# A nanobody against a rhodanese-like protein from Tahibacter

One helical alanine stands out at this site on a rhodanese-like domain-containing protein from Tahibacter. Small as it is, it meets four side chains of the starting nanobody: two rest against it and two hydrogen-bond to its backbone.

Target sequence: MSLRARSVLAFATFAIGGLAAVAGSSQPPLAGDEVAAVDLAGWLRERREKLCVLDARSADAFDAGHLPGARRLADSAASDDGDTVVVYADRDVDAGVADALRRQSAARVLRLHGGLRAWNDEVLFPVLRGDASAGQRQRFEARAALSRYFGGTPRQLDPGEAAGRTRSRRGC

Starting nanobody: EVQLVESGGGLVQAGESLRLSCAASGSIANALVVGWYRQPPGKQREGVAAILAGVLTQYAESVKGRFAISKANAKNTVYLQMNSLRPEDTAVYYCKVVLRGKEYWGQGTQVTVSS

Folding the sequences together gives this model.
């Protein structure tokens, strides 16, 4: 699992969740110990040093697919590789897991908001609907760039293709 | 420093049960990970069951529904109940504890399941 391709992507949007009063969208604010999938993707693309990504799922789930550069929490010897630890599960991780990690290390422990599902939906396979607003279109453009970097597939539906919404879509 | 000693392994027939114990020389109540791992003959060590942060229990798919991990903090002991054993469960079973940023392993106990 290696990151590739060199792109200079600024880490400009660190505090969007907590300070997004100006965004004008329906995006809910994140808790102070959470990070959005799009922001984590930016950190991974810029190869931010001392970042450790821990997968709190089973070995079988991990082998089926995981975030770039992630290691399993169950196989962790320690959180000695970094100053920032991001922990995730299929969805939101149990808060007790994050608390236990904080007791083991001085690292800043963050939870990936929405887990692997949010990574798949927001980073790898973003979809722009045919009836999207200008704000939704702008967010899609940023996500599409990340999607292409991580080997995903952004999809833009024409206005007449809104019927292409399907309930069979799966996360990782 | 924590020392871990496994016991309870042995030779059994397919379909039978075994209970493995892992006695720790000190408290494991605050361990980040307590778990059981196994190394089948000629293969790499693999995870079997784990308790993460004292609250999240995980199992390998191949043992789910047959094995149960538990921890008795008052006894500083981790258990693995293994039911409906199969020949492919044959392996050396190891106990692991991650505590205070350090990883501790037991010496292993042999489990052999004959057909």

All structures here are predicted, and the outcomes are computed from them rather than measured. Numbering runs sequentially along each chain, not by an antibody scheme. Every mutation is in the binder, and each mutant is built on the running best and compared with it.

## The surface around target Ala74

The mutation p.Leu52Pro replaces a CDR2 leucine that rests on target Leu73 and Ala74. It comes out behind in the prediction and is dropped. Proline keeps both contacts, but binder Ala53 leaves target Val97, and several other contacts break or form. Its constrained backbone probably shifts how the binder sits.

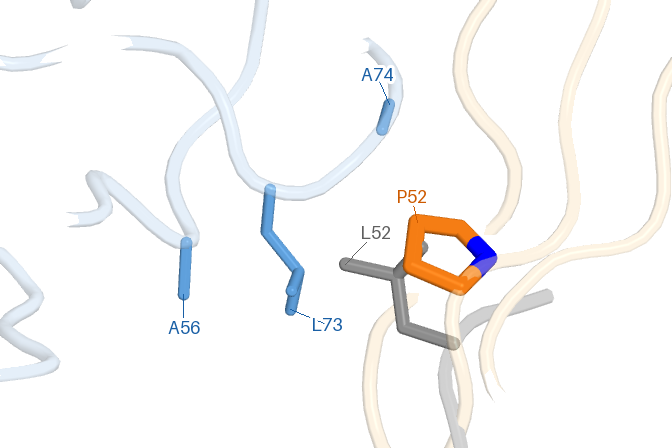
Close-up of p.Leu52Pro, with the old side chain gray, the new one orange, and target Ala56, Leu73 and Ala74 blue. Each close-up shows one of several predicted models, with close polar atoms joined by dashes; some don't hold up in repeat predictions, and the text doesn't count them.

In CDR3, p.Val98His alters a valine that grazes target Ser76 and Ala77. The prediction puts it about level, so valine stays. Histidine also reaches target Ala78, but all its contacts are faint, apparently too faint to matter.

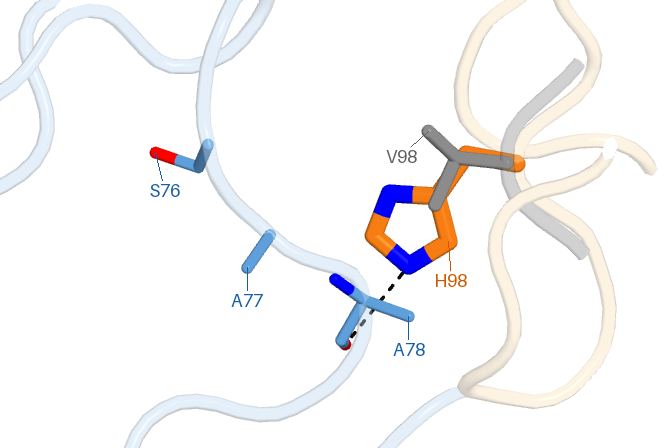
p.Val98His beside target Ser76, Ala77 and Ala78.

## The flanks at target Arg57 and Gln104

The pair p.Gln58Asn + p.Gly101Arg spans two loops. In CDR2, Gln58 lies against target Arg57 and hydrogen-bonds to target Arg72 and the backbone of target Ala56. In CDR3, Gly101 skims target Ala77, Ala78 and Gln104. The mutant comes out ahead in the prediction and becomes the running best.

The shorter Asn58 bonds to the backbones of target Ala56 and Arg57 and touches target Ser58. Arg101 forms a salt bridge with target Asp80 and a backbone hydrogen bond to target Gln104, while binder Tyr37 gains a bond to target Asp75. Better polar pairing may explain the gain, but neither mutation can be credited alone.

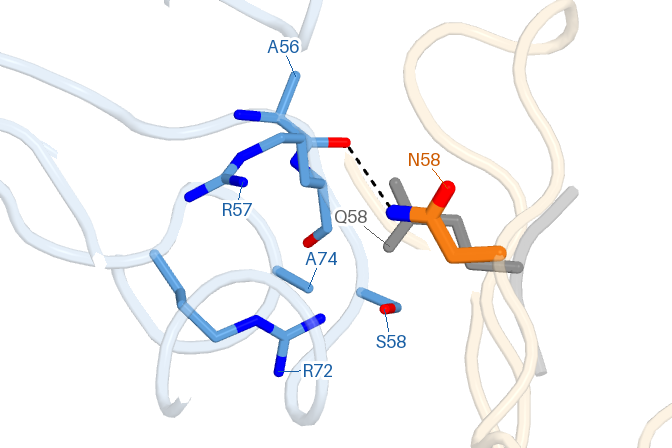
p.Gln58Asn among target Ala56, Arg57, Ser58 and Arg72.

With p.Tyr59Lys + p.Arg100Phe, two light contacts change: CDR2 Tyr59 with target Ser58, and CDR3 Arg100 with target Gln104. This mutant falls behind in the prediction and is discarded. Lys59 finds no lasting partner, and the Phe100 backbone bonds to target Gln104. These contacts do not explain the setback.

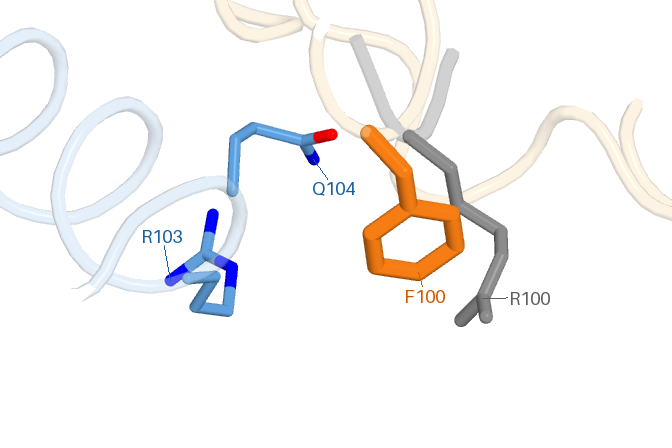
p.Arg100Phe near target Arg103 and Gln104.

## The nonpolar patch from target Leu73 to Val97

In CDR1, p.Val33Ile adds one carbon to a side chain seated on target Ala74. The mutant comes out behind in the prediction, and valine is retained. Isoleucine keeps that contact, but binder Leu32 exchanges target Leu73 for Gln104, and the bonds to target Asp75 and Asp80 disappear. The extra bulk may displace its neighbors.

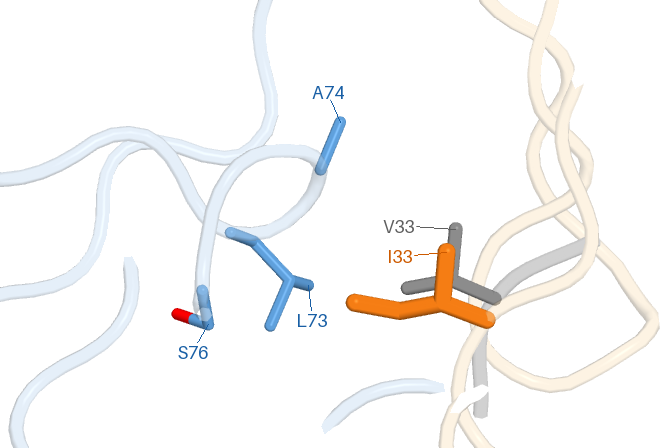
p.Val33Ile with target Leu73, Ala74 and Ser76.

The mutation p.Leu52Ile moves the branch point of a side chain now touching target Ala56, Leu73 and Ala74. It finishes about even in the prediction and is not kept. Isoleucine trades target Ala74 for Val97, plausibly an equivalent nonpolar contact. Binder Arg101 loses its salt bridge at no evident cost.

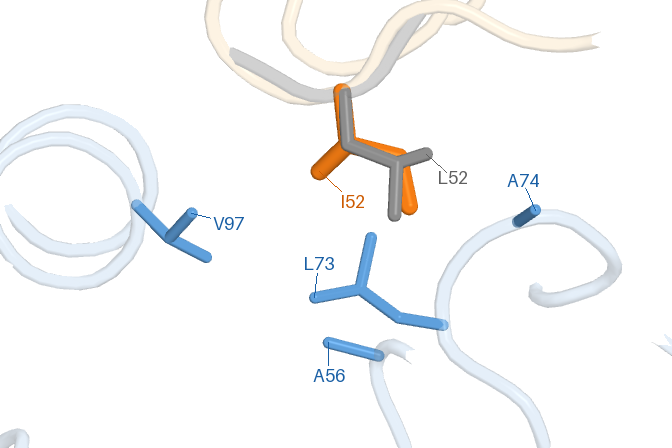
p.Leu52Ile against target Ala56, Leu73, Ala74 and Val97.

Further along CDR2, p.Val55Met lengthens a residue that leans on target Asp94. The predicted result is roughly a tie, leaving valine in place. Methionine extends to target Gly96 and Val97, but the cost of ordering a flexible chain may offset the added contact.

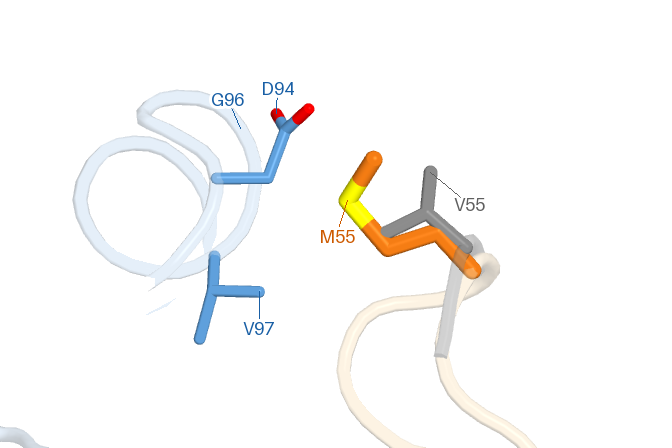
p.Val55Met alongside target Asp94, Gly96 and Val97.

Back in CDR1, p.Leu32Asn changes a leucine nestled among target Leu73, Ala100 and Leu101. It comes out far behind in the prediction and is set aside. The binder can no longer be placed reliably, so new contacts cannot be read. An amide needs hydrogen-bond partners, which these nonpolar side chains cannot offer, and that is the likely cause.

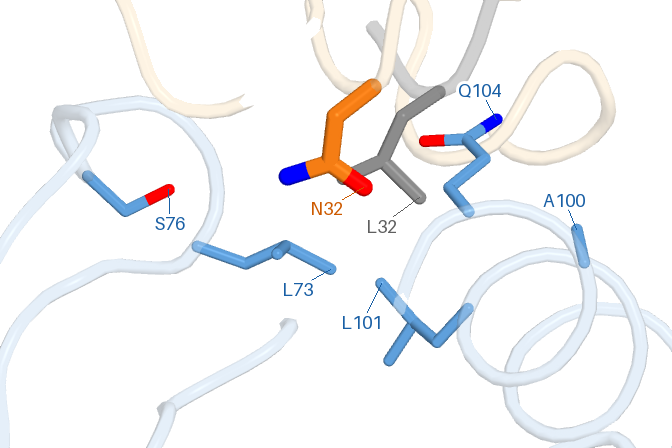
p.Leu32Asn with target Leu73, Ala100, Leu101 and Gln104.

## CDR2 along target Asp94 to Ala100

The mutation p.Leu56Arg puts a charge where leucine touches target Val97. The prediction places it ahead, making it the running best. Arg56 still contacts target Val97, adds a salt bridge to target Asp94, and lies against target Ala56 while bonding to its backbone. Arginine seems to suit this mixed surface, with its stem serving as the leucine did and its tip reaching polar partners. The gain comes despite loss of binder Arg101's salt bridge.

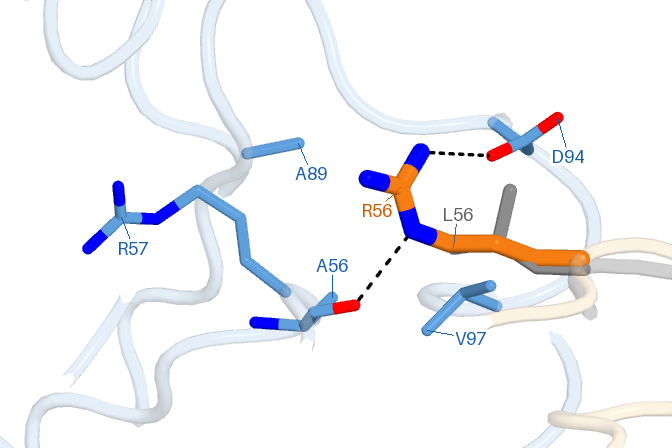
p.Leu56Arg among target Ala56, Arg57, Ala89, Asp94 and Val97.

In p.Ala53Gly + p.Arg100Asn, the outgoing CDR2 alanine sits on target Val97, and the outgoing CDR3 arginine brushes target Gln104. The pair comes out ahead in the prediction, and both are carried forward. Gly53 only skims target Gly96 and Ala100, while the Asn100 backbone bonds to target Gln104. Phe100 makes that bond too, in a mutant that falls behind, so the contacts offer no clear explanation and the credit cannot be assigned.

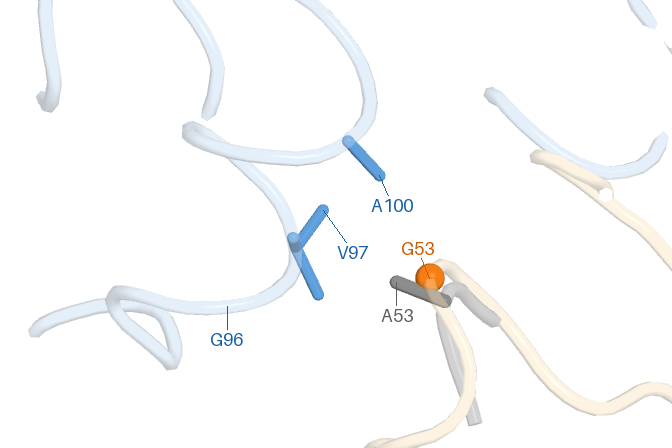
p.Ala53Gly beside target Gly96, Val97 and Ala100.

## The CDR3 rim and the neighboring loops

In CDR3, p.Leu99Gln replaces a leucine in glancing contact with target Gln104. The mutant comes out about level in the prediction and is not adopted. Glutamine touches the same residue just as lightly, suggesting little demand for a nonpolar group here.

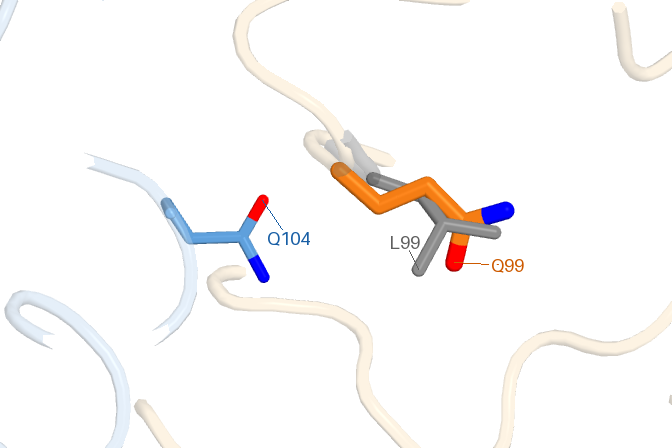
p.Leu99Gln near target Gln104.

Nearby, p.Glu103Thr removes a charge at the fringe of target Ser76 and Ala77. It is neither ahead nor behind in the prediction, so glutamate remains. Threonine merely grazes target Ala77, and neither side chain appears to contribute much.

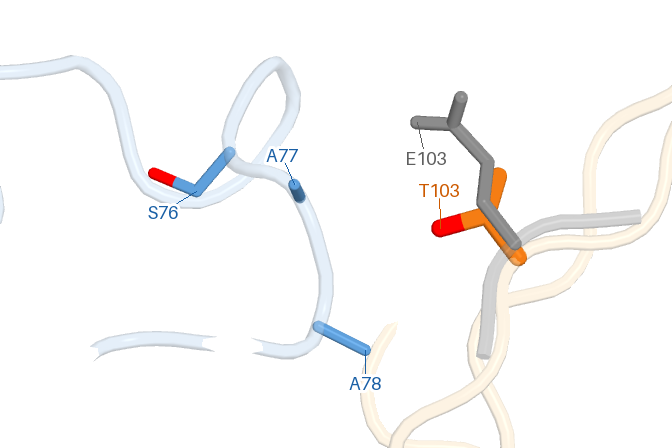
p.Glu103Thr with target Ser76, Ala77 and Ala78.

The combination p.Arg56Ile + p.Leu99Arg changes the CDR2 partner of target Ala56, Asp94 and Val97, along with the leucine that brushes target Gln104. It lands far behind in the prediction and is dropped. Ile56 touches target Asp94 and Val97 but makes neither the salt bridge nor the hydrogen bond, and Arg99 stays peripheral. Losing those polar bonds is the likelier cause, although harm from the new charge at binder position 99 is not excluded.

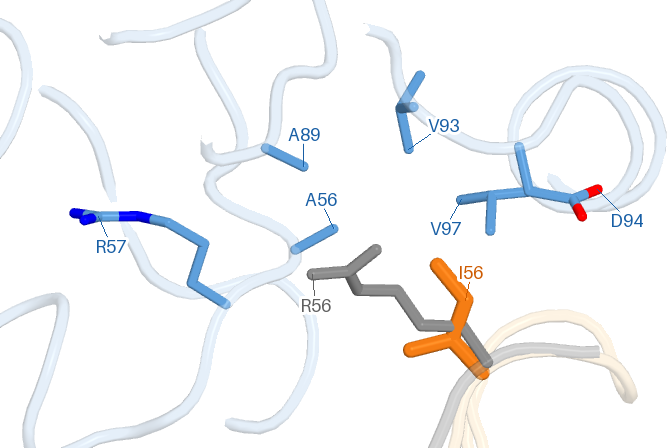
p.Arg56Ile among target Ala56, Arg57, Asp94 and Val97.

In p.Leu99Gln + p.Lys102Arg, the old CDR3 residues just reach target Gln104 and Ala78, respectively. The prediction has this mutant about even with the running best, which stands. Both replacements keep the same marginal contacts, as expected if they face mostly solvent.

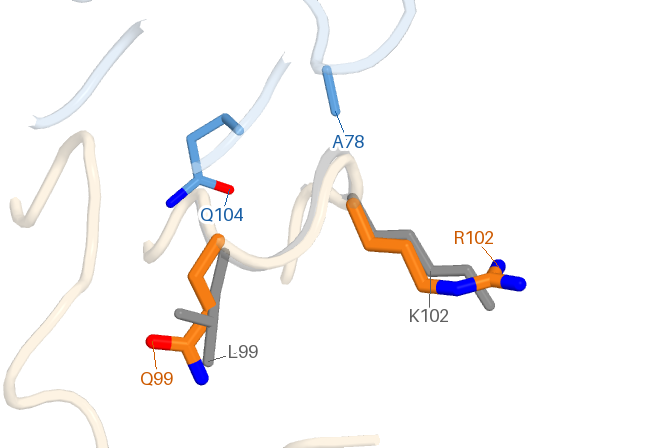
p.Leu99Gln + p.Lys102Arg near target Ala78 and Gln104.

The CDR1 pair p.Leu32Trp + p.Val33Leu enlarges both the leucine against target Leu73, Ala100, Leu101 and Gln104 and the valine against target Ala74. It comes out far behind in the prediction and is discarded. No dependable arrangement of the complex emerges. Crowding is plausible, since even isoleucine at binder position 33 falls behind, but either mutation could be responsible.

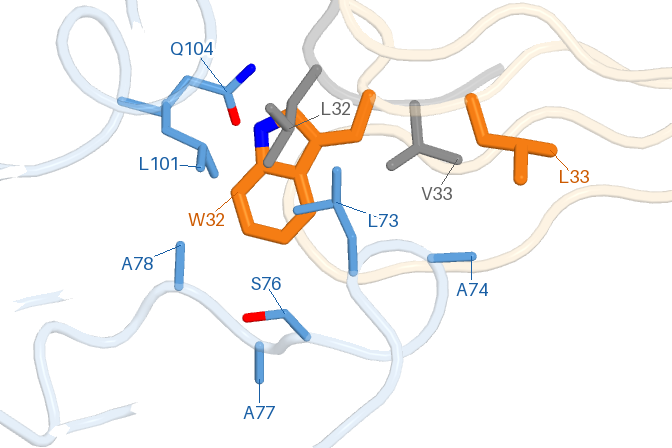
p.Leu32Trp + p.Val33Leu with target Leu73, Ala74, Leu101 and Gln104.

The mutant p.Leu99Gln + p.Glu103Thr combines changes to residues that skim target Gln104, Ser76 and Ala77. In the prediction it runs about level, and neither change is kept. The new contacts remain slight, and binder Arg101 no longer rests against target Gln104. This rim again appears tolerant.

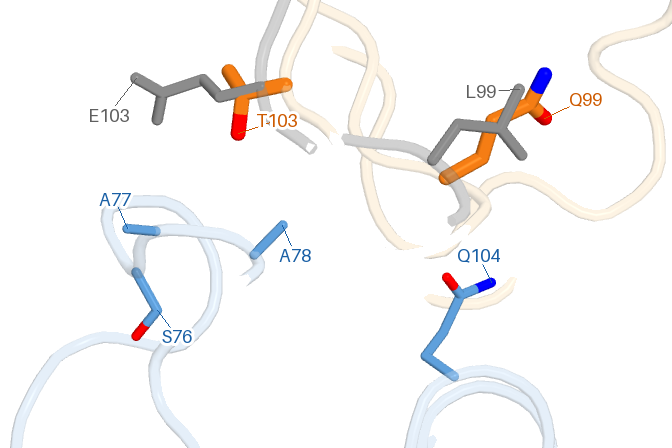
p.Leu99Gln + p.Glu103Thr beside target Ser76, Ala77, Ala78 and Gln104.

## The whole interface

The best design overall carries p.Ala53Gly + p.Leu56Arg + p.Gln58Asn + p.Arg100Asn + p.Gly101Arg. It comes out far ahead of the start in the prediction, with a confidently modelled interface.

Final nanobody: EVQLVESGGGLVQAGESLRLSCAASGSIANALVVGWYRQPPGKQREGVAAILGGVRTNYAESVKGRFAISKANAKNTVYLQMNSLRPEDTAVYYCKVVLNRKEYWGQGTQVTVSS

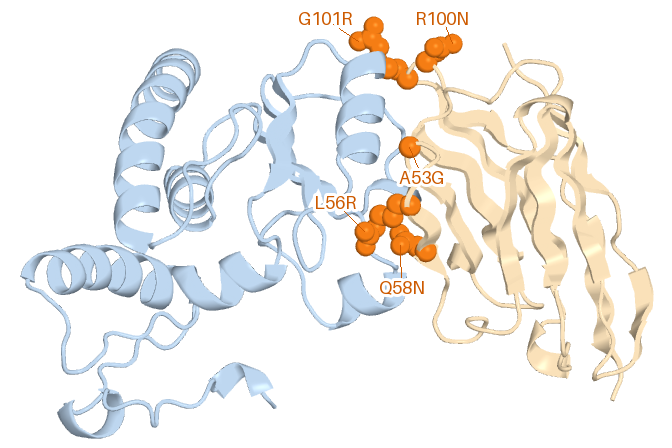
The final complex, with the target pale blue, the binder pale orange, and side chains that differ from the start as orange spheres.

The predictions favor a closely fitted aliphatic center: binder Leu32 among target Leu73, Ala100 and Leu101, binder Val33 on target Ala74, and leucine or isoleucine at binder position 52. Binder Tyr37 and Lys96 bond to the backbone of target Ala74, and binder Glu61 meets target Asp60, though none of the three is tested by mutation.

Beside that center, the clearest preference is for binder Arg56, which joins nonpolar contact to a hydrogen bond and a salt bridge with target Asp94. Binder Asn58 offers a short amide to the target backbone, and binder Asn100 and Arg101 hold target Gln104 through their own backbones. These three, like binder Gly53, are favored only as members of pairs.

The predictions argue against asparagine at binder position 32, added bulk in the 32–33 pair, proline at 52 and, probably, a purely nonpolar residue at 56. The single changes tried at binder positions 55, 98, 99 and 103 make little difference, so these appear to be the more tolerant sites.